# Nanobody design against SMI1 / KNR4 family (SUKH-1)

The target is an SMI1 / KNR4 family (SUKH-1) protein from Actinomycetes, or possibly one domain of it.

Target sequence: MAARAAEYPGWRQLGWLPVAGDGFGNFYMLLIQGSLAGHVAFVEAISEPNEITYVAASNLWSFLRFLFEKELGAKGWPVDPTVVLAADPGLAHVPANPLPWTR

Starting nanobody, numbered sequentially along its chain: EVQLVESGGGLVQPGGSLRLSCAASGFTISSSYMSWVRQAPGKGLEWIGVIESNGRTFYNPSLKSLVTISRDNSKNTLYLQMNSLRAEDTATYYCARLLRLGGIYLFFIDAIWGQGTTVTVSS

Co-folded model of the target and the binder:
Amino acid sequence: MAARAAEYPGWRQLGWLPVAGDGFGNFYMLLIQGSLAGHVAFVEAISEPNEITYVAASNLWSFLRFLFEKELGAKGWPVDPTVVLAADPGLAHVPANPLPWTR
Amino acid sequence: EVQLVESGGGLVQPGGSLRLSCAASGFTISSSYMSWVRQAPGKGLEWIGVIESNGRTFYNPSLKSLVTISRDNSKNTLYLQMNSLRAEDTATYYCARLLRLGGIYLFFIDAIWGQGTTVTVSS
């Protein structure tokens, strides 16, 4: 059924550690391996459980800061490149395809 | 003092069912975002699901068919019903009160954990 793809979770093999969720079946993963190790990525686990939808932050600290700023009413994260890259310039090195403003 | 105490673990055969309990004290679970998390031997933490203050539940998609989270507000107790258990479900199971920040549930920050309750699925 719809949850079958995650029944054989490749997340450990992919080097993805779930650190947060939005409550709608989507997850934020700390990437532990590969060229984006240390980055935080968003995954739509129901529809595409083995693909990164976008990279949301270049490190866990930046991710938490974005969430804190959003709680205080800030706008722009994760989709406004002016806001995001000003706060997290490390994202400038991520290939354009997995960045949220190129989708 | 905020405290969560898990119970109900044990040995179960593959295909079996088990209900875990989480007794909360020092706060009201019906006003909180409560979660179940598990850790298999030698592995990291895996989020199972959350029950919101309004009673809505959300689940890790890989576990959705196997688990149901519920609560009894009069006993201030959270439950995890697990069915069709498999050897890979062997883990220590923890309940947690989650922090929600910027609309996102954080799995590892400001979580209150008990000692956990161990479930072993074995023939």

All structures and outcomes here are computed predictions that have not been checked by measurement.

## CDR3 and CDR2 around the target's P18–F24 stretch

The first candidate carries F107Y+I109T, both in the binder's CDR3. F107 lies against target P18, V19, A20, G21 and F27 and forms a backbone hydrogen bond with V19, while I109 touches the target's helix residue L64. Were the binder to take on these swaps, the predicted result would be a loss of binding, so the starting design remains the reference, the best design so far. The model cannot place this candidate reliably. Both swaps bring a hydroxyl to a largely nonpolar surface, where burying it may be costly.

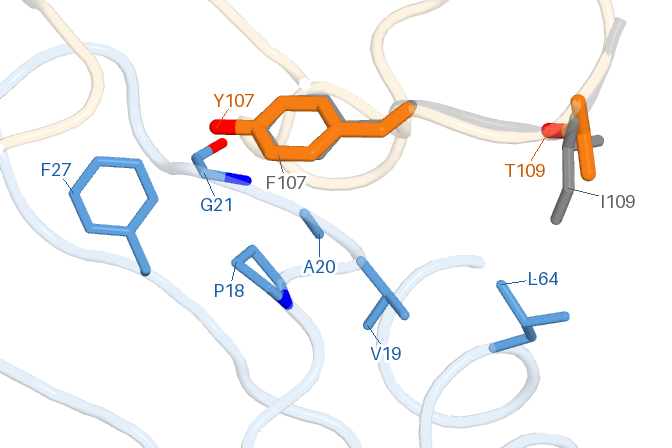
F107Y+I109T near target P18–G21, F27 and L64, with old side chains in gray, new ones in orange and target residues in blue. Here and below, any dashes link polar atoms that lie close in one sampled model; the text counts only contacts that most of the models share.

I104L+F107S pairs a different swap at F107 with one at binder I104, which touches target D22, Y28 and L67. With these introduced, the computed affinity for the target falls. No dependable binding pose emerges. Serine probably leaves bare much of the surface the phenyl ring covers, though leucine's different branching may also matter.

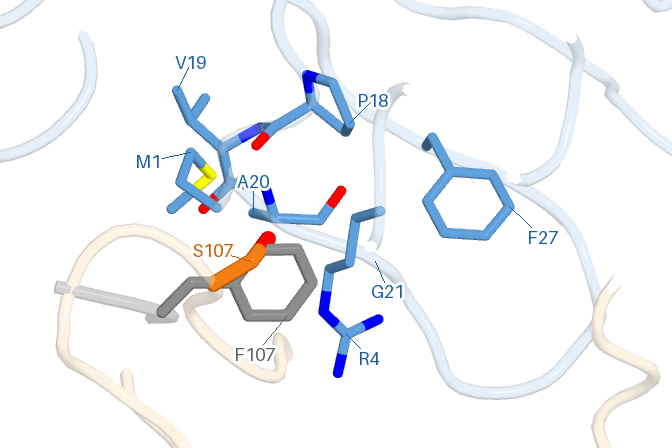
F107S with target M1, R4, P18–G21 and F27.

Y105A+F108L replaces two other CDR3 aromatics. Binder Y105 rests on target D22 and G23 and pairs its backbone with G21, while F108 touches target V19. The prediction for Y105A+F108L: a worse binder. Its position on the target is uncertain. Alanine can still form a backbone hydrogen bond, so the likelier cost is the packing or loop support that the rings supply.

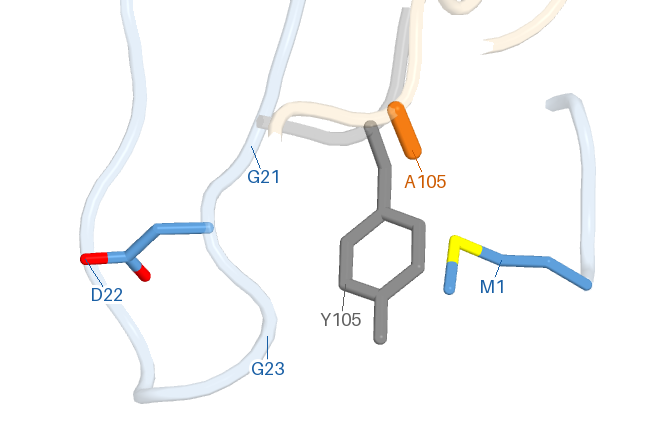
Y105A with target M1 and G21–G23.

Y105L+F107V changes both binder residues that pair with the target backbone, at G21 and V19 respectively. Applied to the reference, it is predicted to disfavor binding. The new contacts cannot be read with confidence. Both replacements are hydrophobic, which suggests that at least one of these positions also needs a particular size or shape.

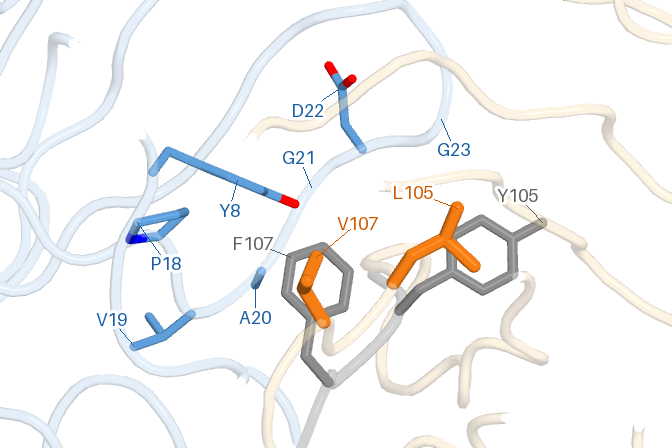
Y105L+F107V with target Y8 and P18–G23.

F58T+Y105D alters two binder residues on the same target loop: F58 in CDR2 touches G23 and F24, and Y105 lies along G21–G23. This pair on the target, as modelled: probable impairment. The candidate has no well-defined pose. Two rings are lost, and the new aspartate may also be repelled by target D22.

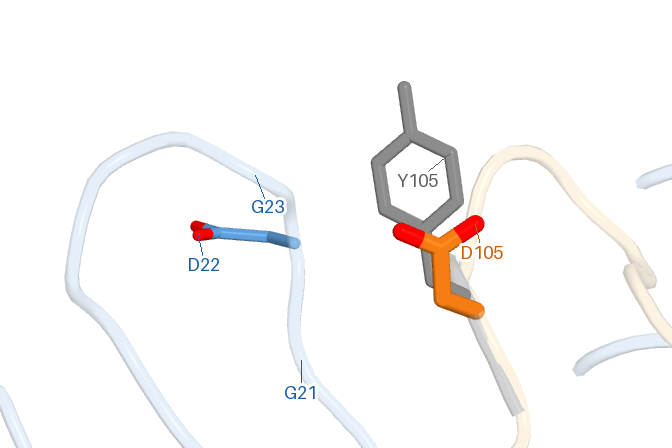
Y105D beside target G21, D22 and G23.

F58T+Y105N removes the same two rings from the target's G21–F24 stretch, with a neutral amide at binder position 105. Were the reference to take on this pair, the expected result would be weaker binding. The placement is again unreliable. Since asparagine does not rescue the candidate, charge repulsion alone is unlikely to explain the aspartate result. Lost aromatic packing at either position fits both cases.

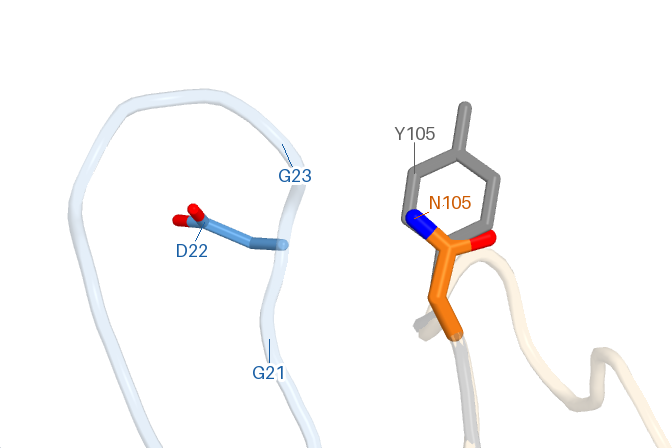
Y105N beside target G21, D22 and G23.

## CDR3 between the target's strands and helix

I104F+F107W enlarges two binder side chains, I104 against target D22, Y28 and L67, and F107 against target P18–G21 and F27. With both introduced, predicted affinity drops. The model settles on no trustworthy arrangement. One or both rings may be too bulky for a loop that runs close enough to the target to pair backbones with it.

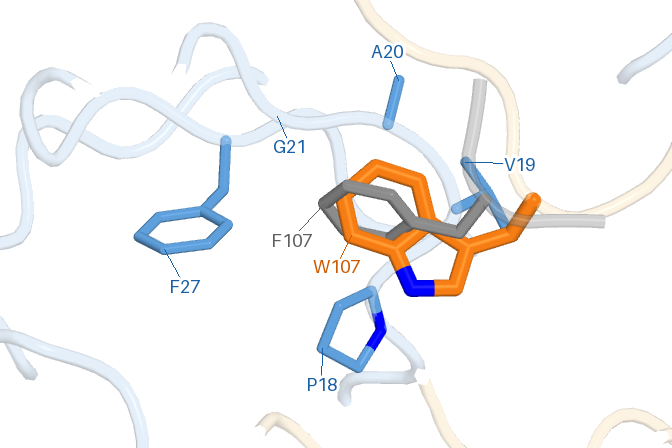
F107W with target P18–G21 and F27.

L101G+I104F combines the same swap at I104 with removal of the binder's L101 side chain, which leans on target helix residues L67, F68 and E71. The computed verdict on L101G+I104F: a poorer binder. There is no reliable pose to inspect. Glycine gives up a hydrophobic contact and may loosen CDR3, but its effect cannot be separated from that of I104F.

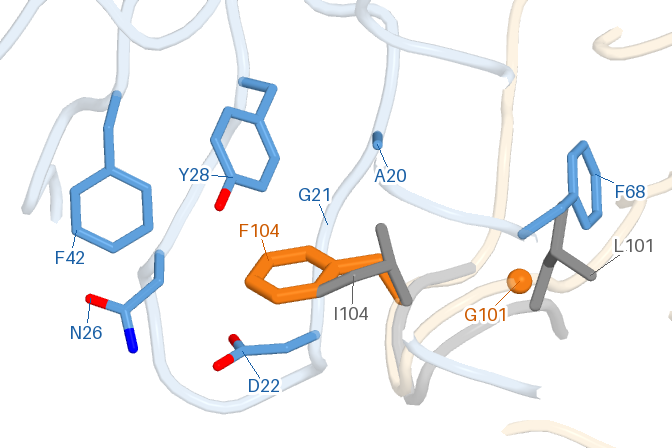
L101G+I104F with target A20–D22, N26, Y28, F42 and F68.

## CDR2 at the rim, CDR3 at the center

R56E+T57I changes two CDR2 residues, neither of which keeps a steady contact with the target. Applied to the reference, still the starting design, it strongly favors predicted binding, and both swaps are carried forward. E56 and I57 make no lasting contact either, but the pose shifts and binder framework residue W47 gains a contact with target G21. Direct contacts do not explain so large a gain. The charge reversal or the more hydrophobic isoleucine may change how CDR2 and the neighboring framework settle.

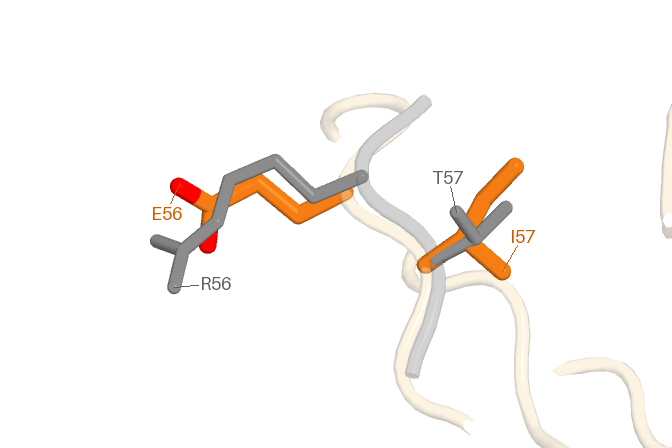
R56E+T57I, with the old binder laid onto the new pose and no target residue near enough to draw.

G102F+F107L is made on this new reference. Binder G102 hydrogen-bonds through its backbone to target K70 and E71, and F107 covers target P18–G21 and F27. The pair on the target, by prediction: probable severe impairment. F102 keeps the bond to E71 but now rests against K70 without bonding to it. L107 keeps the V19 backbone bond but no longer reaches G21. Binder F108 also leaves target L60 and L64 and picks up A2, so either swap may be disturbing how the rest of CDR3 sits.

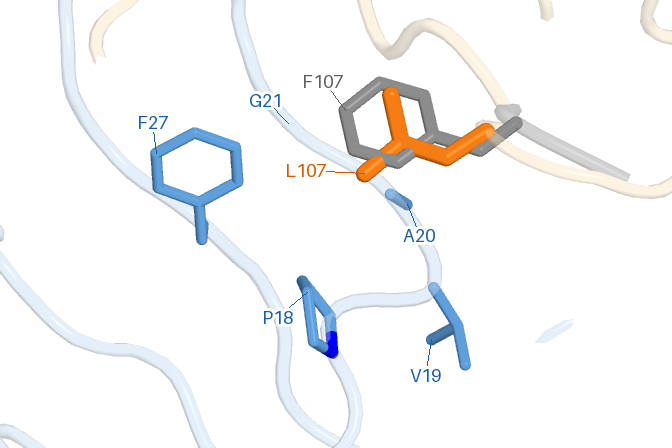
F107L with target P18–G21 and F27.

S53D+F58Y lies in CDR2, where S53 has no regular target partner and F58 now rests on target F24. Were the binder to adopt it, the result would be an improvement in modelled binding, and this candidate becomes the reference. D53 finds no steady partner, and Y58 only grazes target G23. These contacts do not account for the gain, which may come from an indirect effect on CDR2 shape or charge.

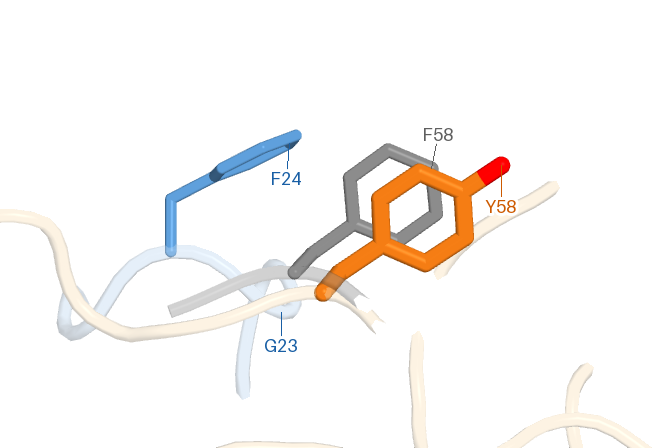
F58Y beside target G23 and F24.

Y58F+R100K restores phenylalanine where binder Y58 brushes target G23, and changes CDR3 residue R100, which has no persistent target contact. With these introduced, predicted affinity rises, and the reference takes on both. F58 again lies against target F24, while K100 makes no steady contact. The recovered aromatic packing is a plausible reason, but tyrosine also arrived as part of an improvement, so the accompanying swaps may matter more than the hydroxyl at 58.

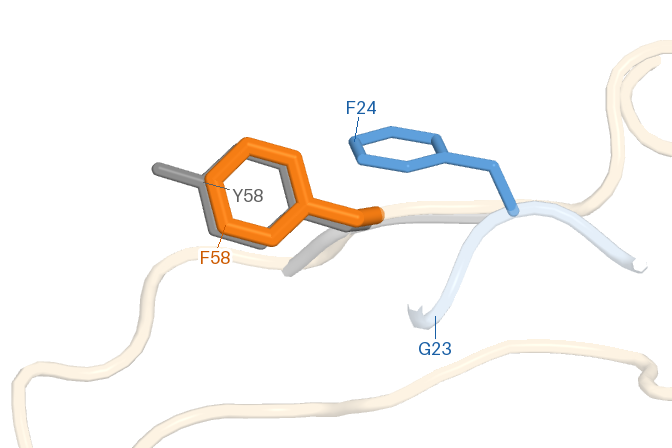
Y58F beside target G23 and F24.

## CDR3 on the target's L67–E71 helix face

L101F+G102F puts two rings next to the target helix, where binder L101 touches L67, F68 and E71 and the G102 backbone bonds to K70 and E71. The forecast for L101F+G102F: a far worse binder. F101 loses L67, and F102 trades the K70 hydrogen bond for packing. Elsewhere, binder W47 loses target G25, and binder P61 gains target I46. Both candidates containing G102F lose the K70 bond and fare much worse, hinting that glycine's small size or backbone freedom matters here.

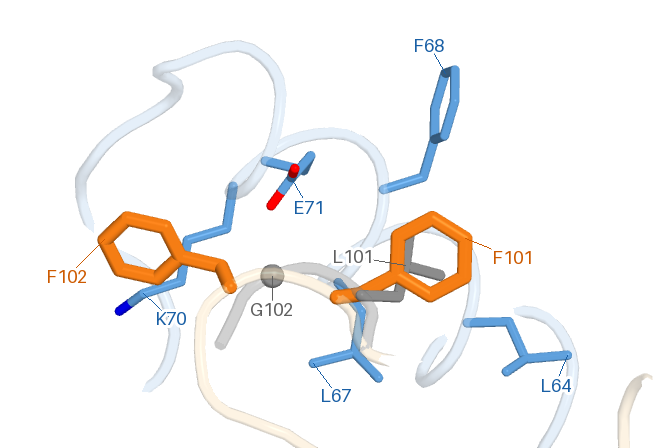
L101F+G102F with target L64, L67, F68, K70 and E71.

D53S+L101G reverts binder D53, which has no steady target contact, and strips away the leucine that meets target L67, F68 and E71. Applied to the reference, it heavily disfavors binding in the model. S53 still lacks a partner, and G101 only skims L67 and E71. New framework contacts, from binder L45 to target M1 and A5 and from binder W113 to M1, do not compensate. Lost hydrophobic cover on the helix is the likely cause, although giving up D53 may contribute.

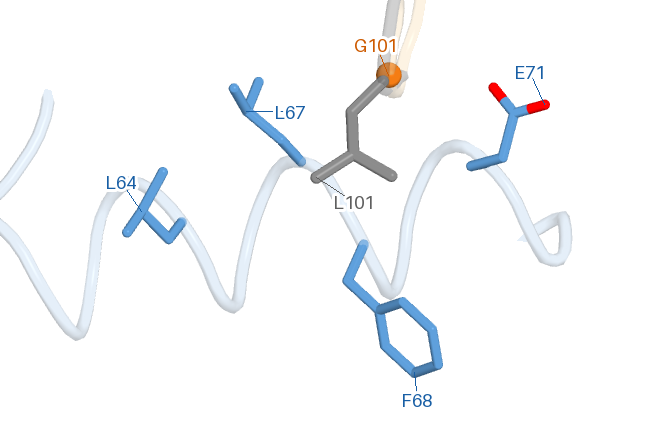
L101G with target L64, L67, F68 and E71.

## The binder's aromatics along the target strand and loop

Y105N+F107M changes the binder residues that together span target P18–G23, reach F27 and form backbone bonds with G21 and V19. This pair on the target, as computed: probable major impairment. The candidate cannot be placed with any certainty. Methionine is nonpolar but flexible and asparagine is small and polar, so they may fail to hold this segment in register as the rings do.

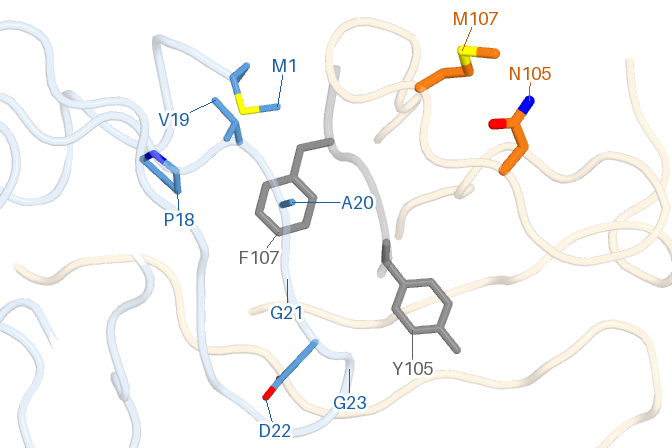
Y105N+F107M laid onto the earlier design's pose, with target M1 and P18–G23.

Y105Q+F108Y alters binder Y105, on target G21–G23, and F108, which in the current reference touches target V19, L60 and L64. With the pair introduced, expected affinity falls sharply. The resulting pose is too uncertain to give contacts. Glutamine lacks a flat ring to lay over the target loop, and the Y108 hydroxyl may be poorly tolerated among aliphatic side chains.

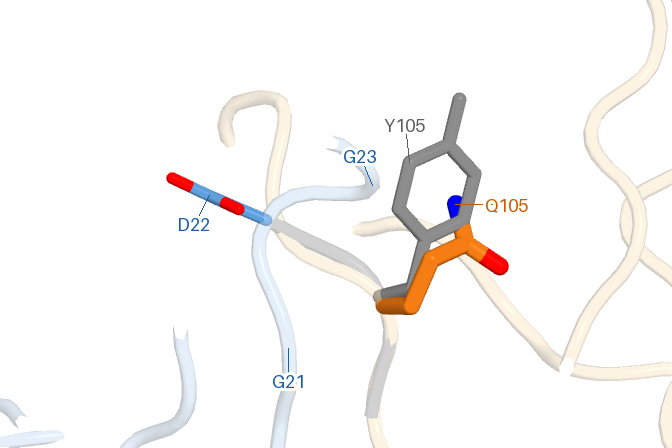
Y105Q beside target G21, D22 and G23.

Y59L+F107A changes CDR2 residue Y59, in light contact with target G23 and F24, along with F107 on target P18–G21 and F27. The prediction for Y59L+F107A: a much weaker binder. No convincing pose is found. Given how little Y59 touches, cutting F107 down to a methyl group is the likelier cause, though Y59 could help support CDR2.

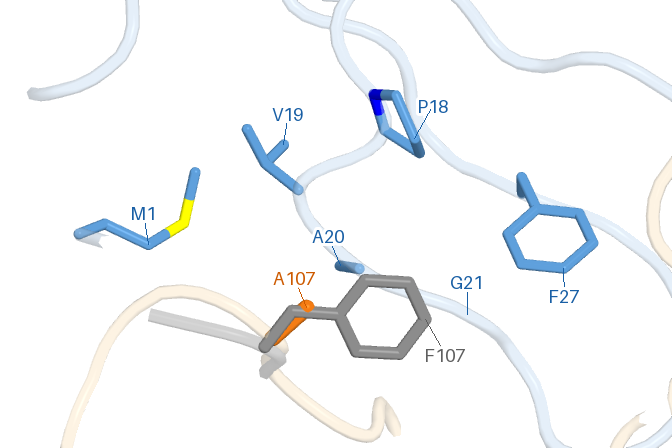
F107A with target M1, P18–G21 and F27.

## The whole interface

The best design overall is the starting nanobody with S53D+R56E+T57I+R100K, position 58 having returned to phenylalanine. It is predicted to bind far better than the start, and its interface is modelled with confidence.

Final sequence: EVQLVESGGGLVQPGGSLRLSCAASGFTISSSYMSWVRQAPGKGLEWIGVIEDNGEIFYNPSLKSLVTISRDNSKNTLYLQMNSLRAEDTATYYCARLLKLGGIYLFFIDAIWGQGTTVTVSS

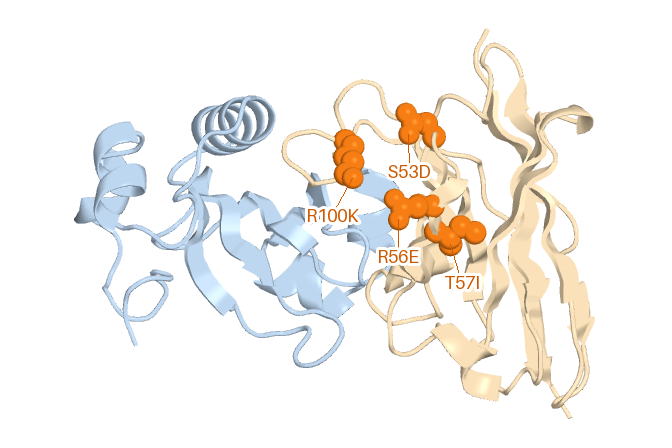
The final complex, with the target in pale blue, the binder in pale orange and side chains that differ from the start as orange spheres.

The predictions favor a hydrophobic CDR3 that pairs its backbone with target V19 and G21. Along that stretch they favor phenylalanine at binder position 107, over target P18–G21 and F27, and tyrosine at 105, over D22 and G23. Toward the target's helical surface, they favor leucine at 101, glycine at 102 bonding to K70 and E71, and isoleucine at 104 bridging D22, Y28 and L67. Binder L106, F108 and I109 form a nonpolar cluster around target L64.

Outside CDR3, binder L45 and W47 flank target F27, F58 meets target F24, and W113 rests on target R4. The predicted gains come with D53, E56, I57 and K100, none of which steadily touches the target, so the positions bordering the contact residues look the most promising to vary.

The predictions argue against shrinking, enlarging or adding polarity to the CDR3 aromatics, trimming L101, or crowding positions 101, 102 and 104 with rings. Because every candidate carries two swaps, each single-position preference remains an inference.